# Reading a nanobody interface with a Pseudoalteromonas lipoprotein

The target is a lipoprotein from Pseudoalteromonas.

Target sequence: MKKCLFFSLFPFFIFGCATPYKPNGMGGGYDDWKLGEGLYRVAFHGNGHSTKQQVNDYWHRRSSELCNGDYEVLEVHKTVSVMGISGELSSSLSVNQEAEIPIQIGKIQCL

Starting nanobody, numbered sequentially: QVQLQESGGGLVQAGGSLRLSCTASGRTFSIYPVGWFRQAPGKEREFVATVELIASITDYADSVKGRFTISRDNAKNTVYLQMNSLKPEDTAVYYCAARVFGSGYGGGRFQYWGQGTQVTVSS

Co-folded model of the target and the binder:
Amino acid sequence: MKKCLFFSLFPFFIFGCATPYKPNGMGGGYDDWKLGEGLYRVAFHGNGHSTKQQVNDYWHRRSSELCNGDYEVLEVHKTVSVMGISGELSSSLSVNQEAEIPIQIGKIQCL
Amino acid sequence: QVQLQESGGGLVQAGGSLRLSCTASGRTFSIYPVGWFRQAPGKEREFVATVELIASITDYADSVKGRFTISRDNAKNTVYLQMNSLKPEDTAVYYCAARVFGSGYGGGRFQYWGQGTQVTVSS
Repeated sequence: MKKCLFFSLFPFFIFGCATPYKPNGMGGGYDDWKLGEGLYRVAFHGNGHSTKQQVNDYWHRRSSELCNGDYEVLEVHKTVSVMGISGELSSSLSVNQEAEIPIQIGKIQCL
Repeated sequence: QVQLQESGGGLVQAGGSLRLSCTASGRTFSIYPVGWFRQAPGKEREFVATVELIASITDYADSVKGRFTISRDNAKNTVYLQMNSLKPEDTAVYYCAARVFGSGYGGGRFQYWGQGTQVTVSS
């Protein structure tokens, strides 16, 4: 039984459980690629329900998994993407302050 | 479902420049990220440069920093590698590689590779 189903059913637990830890795709996730021996570019993409802290925690989780242990953080970039919910709302109702989706991208060296 | 075609390789004197192109076809709007790798005779394939499209982050191998520039033209589905101040040590087959959105591949693997283009730098 996965926690996110219970989170959906209880309003008090909606936030905080909505950020899945999975390969990046619909709903967010991690992405990474190898730059050299023990050297990785790592990203974690949130969604409209994600906090920056959740994204940071998952970014570090993925980094630890890639290195099977400790790593040194060489770079971190925290940014946002505007959710492209869309043009049909845009005609004038404009929800241009749509959810800012947190994204954390960095570079790590496995120790 | 993604096909990559490299071009722009050739023979050049040390100190010269070349511009490699990698044109993608197929389901290209899902590519994330794109990179260049190279393999010299008798050596393992090594990372050269990548471009990440959301934050516009580029990465370069230390051996090419300041000499090579990766860029992308989204309208043409093309990624470029501008190679300046070329050295004989840059002689290799250069491969374009791509990773698709949501692939689930771990460990920094790229799923799609071009056939490669030879770059030869004479002294």

All structures and outcomes here are computed predictions, not laboratory measurements.

## CDR2 and the target's basic residues

Q: Binder D59 rests against target L35 and forms salt bridges with target R41 and K107, while Y105 in CDR3 has no lasting contact. Is D59->Q with Y105->N positive, negative or null for affinity?

A: Strongly negative, by prediction. The variant cannot be placed reliably on the target. Losing the charge at 59 is the likelier cause, though the substitutions are not tested separately.

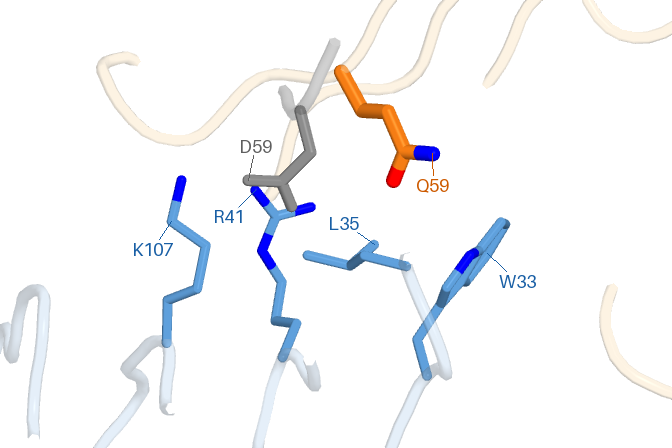
D59->Q, with the old side chain gray, the new one orange, and target W33, L35, R41 and K107 blue. Throughout, dashed lines are the polar contacts of just the one model drawn; a bond that most other predictions lack is treated as absent in the text.

## CDR3 and its neighbouring loops

Q: Binder G106 has no stable contact with the target. How does predicted affinity change with G106->P?

A: It holds about steady, so the starting design remains the reference, the best design so far. Proline finds no partner either, and a new backbone hydrogen bond between binder G108 and target K34 brings no evident benefit.

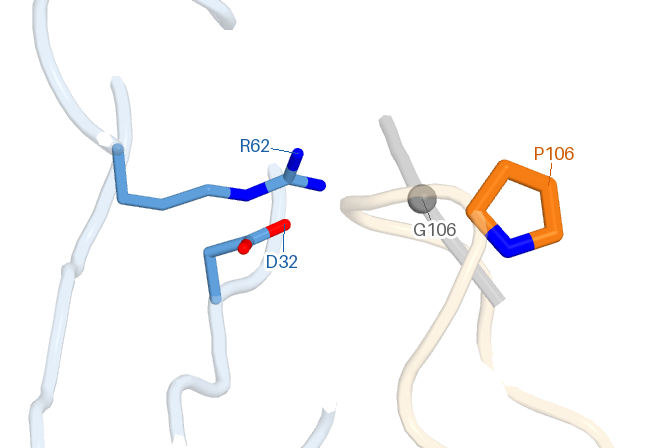
G106->P near target D32 and R62.

Q: In CDR1, P33 lies against target W33, and in CDR3, G104 grazes target P23. What happens to binding with P33->H and G104->N?

A: It is predicted to stay put. Neither new residue holds a contact, and the binder shifts. Binder E52 and F110 leave target W33, and binder D59 loses target K107. Binder Y32 gains hydrogen bonds to target N24 and D31, which may compensate.

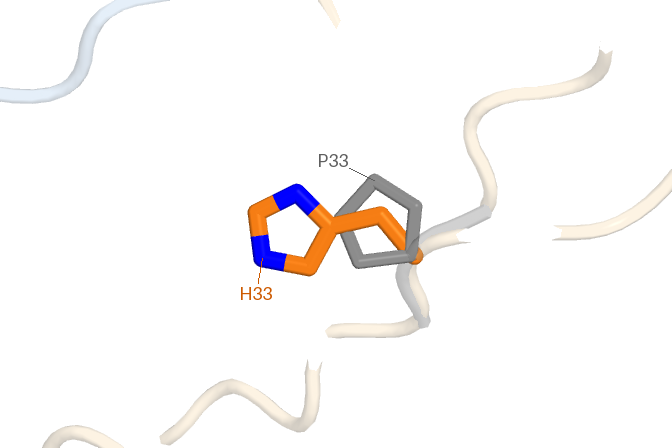
P33->H, with the old binder laid onto the new pose.

Q: Binder F101 leans on target N24. Does the F101->R variant weaken or strengthen the association?

A: It strengthens the modelled association and becomes the reference. R101 only brushes target N24 and D31, while binder R99 moves its salt bridge from target D31 to D32 and settles against target W33. A positive side chain plausibly suits this polar, acidic patch better than an aromatic ring.

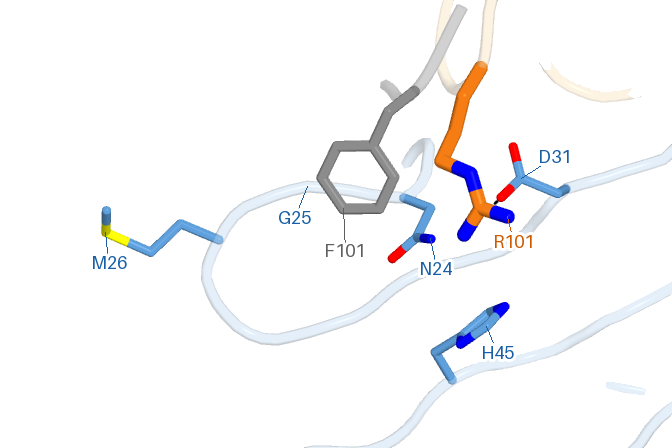
F101->R among target N24, G25, M26, D31 and H45.

Q: Binder D59 contacts target L35, R41 and K107, close to the like charge of target E75, and binder R101 skims target N24 and D31. Does D59->V with R101->G weaken or strengthen binding?

A: It greatly weakens predicted binding, leaving no dependable pose. Valine cannot form salt bridges, and glycine removes the newly gained arginine, so either could be responsible.

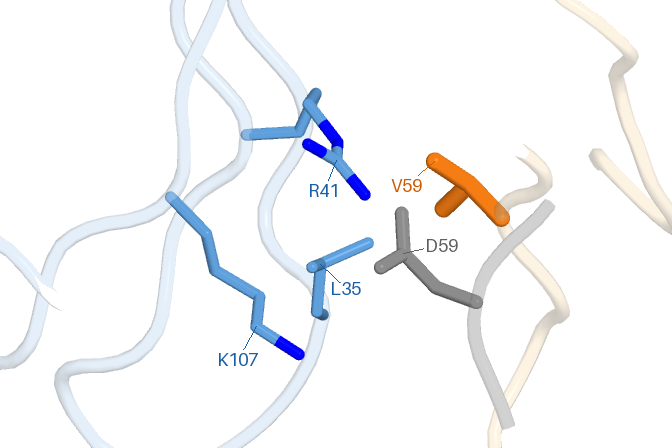
D59->V beside target L35, R41 and K107.

Q: In the reference, binder G104 has no steady partner. How does G104->S affect the thermodynamic favourability of binding?

A: Predicted favourability goes up sharply, and this variant, carrying R101 and S104, becomes the reference. Serine lightly touches target P23. Binder Y32 gains packing against target D31 and W33 and a hydrogen bond to target H45, while binder R99 loses its salt bridge. Serine is less flexible than glycine and may act indirectly, by steadying CDR3.

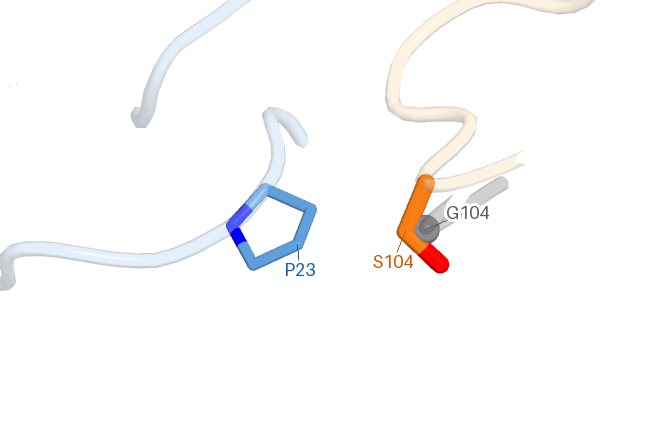
G104->S next to target P23.

## Around the target strand bearing W33

Q: Binder Y32 lies against target D31 and W33 and hydrogen-bonds to target H45, while binder I57 covers target H77 and I105. How would you rate Y32->F with I57->N for affinity: positive, negative or null?

A: Very negative in the prediction, with no trustworthy pose. Phenylalanine lacks the hydrogen-bonding hydroxyl, and asparagine puts a polar group on a hydrophobic contact. Either change, or both, may matter.

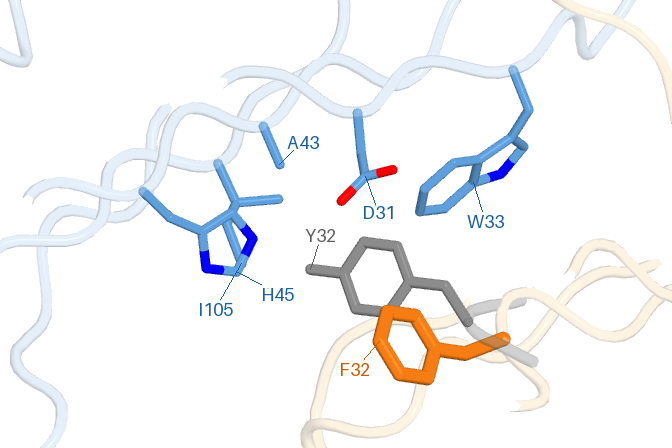
Y32->F laid onto the earlier pose, with target D31, W33 and H45.

Q: Binder S103 grazes target D31, and binder G108 shares a backbone hydrogen bond with target K34. What change in predicted affinity follows S103->G with G108->R?

A: It falls steeply, and the binder's placement becomes uncertain. A bulky arginine might disrupt the close backbone approach, or the new glycine might loosen the loop.

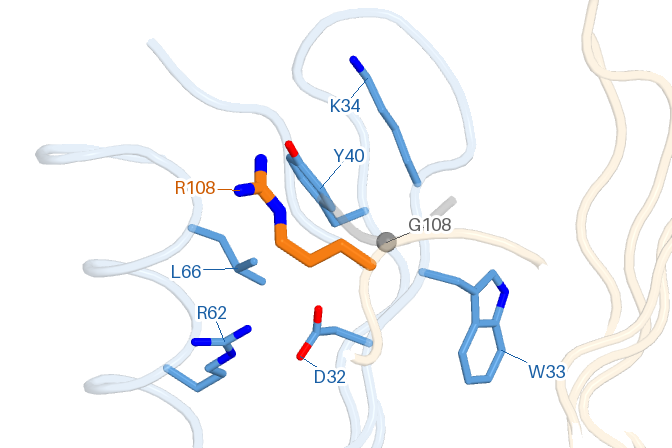
G108->R laid onto the earlier pose, with target D32, W33, K34 and R62.

Q: Binder R99 rests on target W33 and hydrogen-bonds to the backbone of target D32, while binder G108 pairs with the backbone of target K34. What happens to binding with R99->K and G108->S?

A: It is expected to stay about level, and the reference is kept. In a shifted pose, K99 still meets target W33 and forms a salt bridge with target D31. S108 hydrogen-bonds to target D32 and R62, and binder F47 and T50 reach target W33. The new contacts seem to balance those lost.

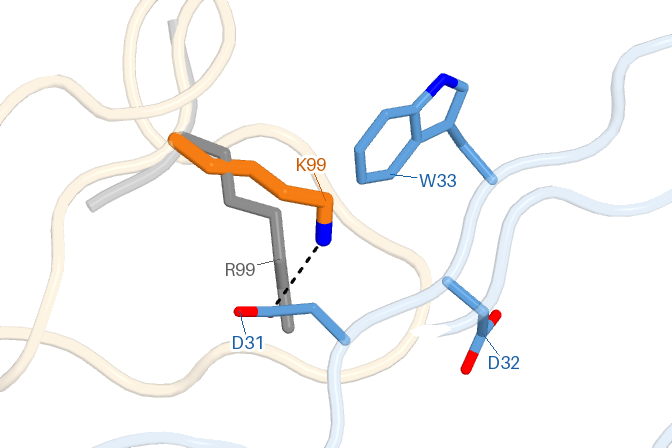
R99->K with target D31, D32 and W33, the old binder laid onto the new pose.

Q: Binder R99 again starts out against target D32 and W33. Does the R99->H variant weaken or strengthen the association?

A: It weakens the predicted association markedly. H99 keeps the contact with target W33 and hydrogen-bonds to target D31 instead of D32, so contacts alone do not explain the drop. Histidine is shorter than arginine or lysine and mostly uncharged, which may suit this acidic stretch poorly.

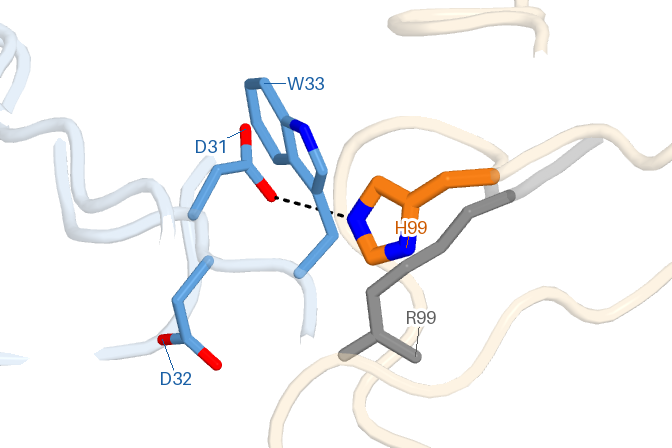
R99->H beside target D31, D32 and W33.

Q: Binder Y32 and F110 both press on target W33, and Y32 also engages target D31 and H45. Does Y32->F with F110->L weaken or strengthen binding?

A: It weakens computed binding severely. Neither new residue keeps a stable contact, and the binder moves. Its F37 and T50 take up target W33, while its G102 and G108 lose their backbone hydrogen bonds. The original aromatics probably help set the pose, though their roles are not separated here.

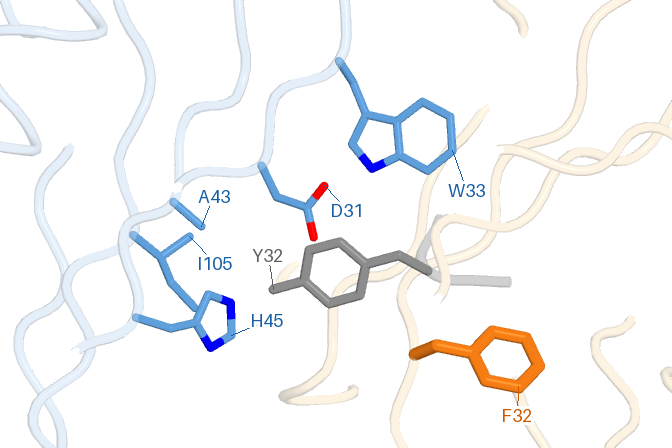
Y32->F with target D31, W33, A43, H45 and I105.

Q: Binder P33 sits against target W33. How is the favourability of binding affected by P33->V?

A: It goes down in the prediction. Valine still meets target W33, but hydrogen bonds from binder Y32 to target H45 and from binder G102 to target D31 disappear. Proline may help position its neighbours, although the level result with P33->H and G104->N suggests it is not indispensable.

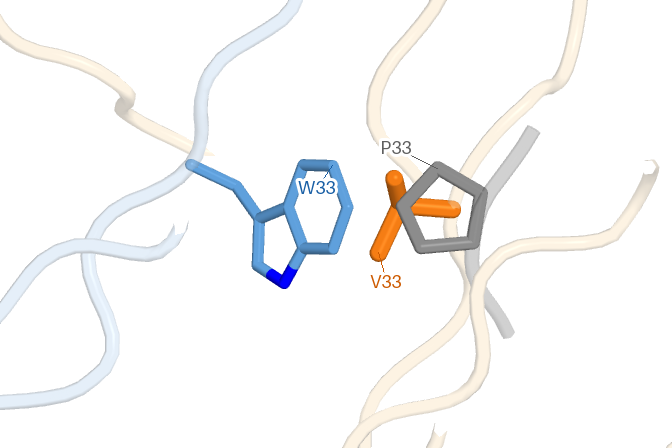
P33->V next to target W33.

Q: Binder V100 makes only glancing contact with target D31. Is V100->L positive, negative or null for affinity?

A: Null, most likely, as modelled, so V100 stays. Leucine touches target D31 just as lightly, and its extra carbon apparently finds nothing to fill.

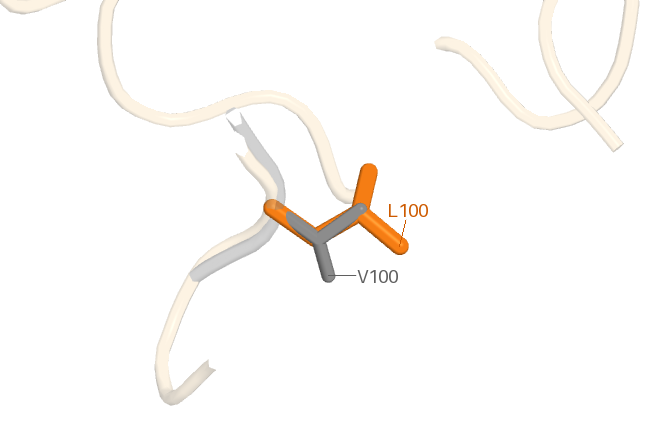
V100->L in close-up.

## Where CDR2 and CDR3 meet the target's strands

Q: Binder I54 brushes target H45, and binder S103 brushes target D31. How does predicted affinity respond to I54->M with S103->T?

A: It falls a long way, and no reliable pose emerges. Such light contacts do not explain the loss. Threonine's branching might distort CDR3, but methionine could equally be responsible.

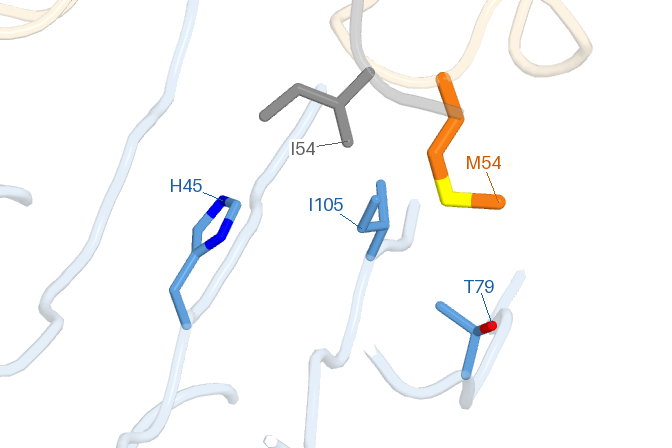
I54->M laid onto the earlier pose, with target H45, T79 and I105.

Q: Binder D59 bridges target R41 and K107, and the backbone of binder G102 hydrogen-bonds to target D31. What happens to binding with D59->E and G102->P?

A: It is predicted to drop sharply, with no settled pose. Glutamate keeps the charge but reaches farther, perhaps misaligning the salt bridges or approaching target E75. Proline restricts the backbone and lacks an amide hydrogen, so it is also a suspect.

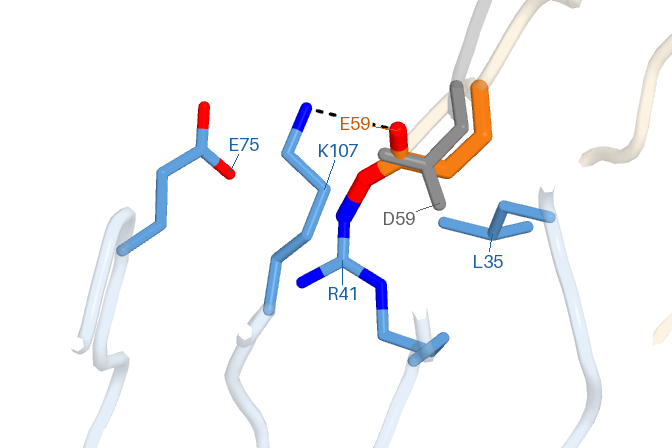
D59->E among target L35, R41, E75 and K107.

Q: Binder I54 and A55 only just reach target H45 and I105, respectively. Does the variant with I54->L and A55->L weaken or strengthen the association?

A: It strengthens the predicted association and becomes the reference. L54 lightly touches target H45 and I103, while L55 packs against target I105. Fuller hydrophobic contact is a likely reason, though neither substitution can be credited alone.

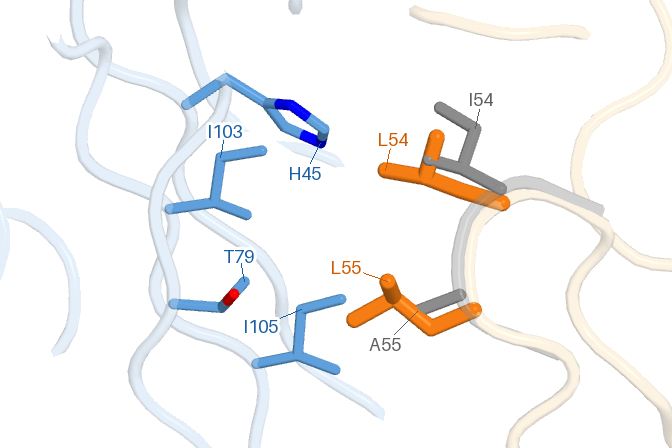
I54->L and A55->L with target H45, T79, I103 and I105.

## The whole interface

The best design overall carries I54->L, A55->L, F101->R and G104->S. It is predicted to bind far better than the starting nanobody, and its interface is modelled with confidence.

Final sequence: QVQLQESGGGLVQAGGSLRLSCTASGRTFSIYPVGWFRQAPGKEREFVATVELLLSITDYADSVKGRFTISRDNAKNTVYLQMNSLKPEDTAVYYCAARVRGSSYGGGRFQYWGQGTQVTVSS

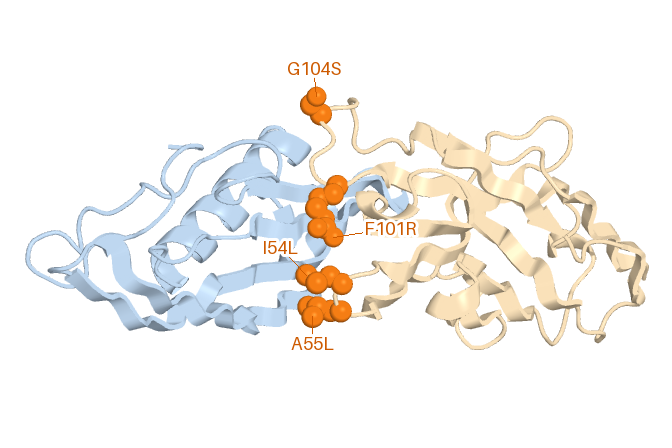
The final complex, with the target pale blue, the binder pale orange and the changed side chains as orange spheres.

The predictions favour a binder that surrounds target W33 with Y32, P33, E52, R99 and F110, with the tyrosine also hydrogen-bonding to target H45. They favour aspartate at binder 59 for target R41 and K107, and binder F47 against target L35. Aliphatic side chains at binder 54, 55 and 57 suit the surface around target I103, I105 and H77.

In CDR3, the predictions favour long, positive side chains at 99 and 101 near target D31 and D32, serine at 104, and glycines at 102 and 108 for backbone hydrogen bonds. They disfavour histidine at binder 99 and valine at binder 33. Evidence from paired substitutions also cautions against replacing binder Y32, I57, D59, S103 or F110, and against proline at 102 or arginine at 108.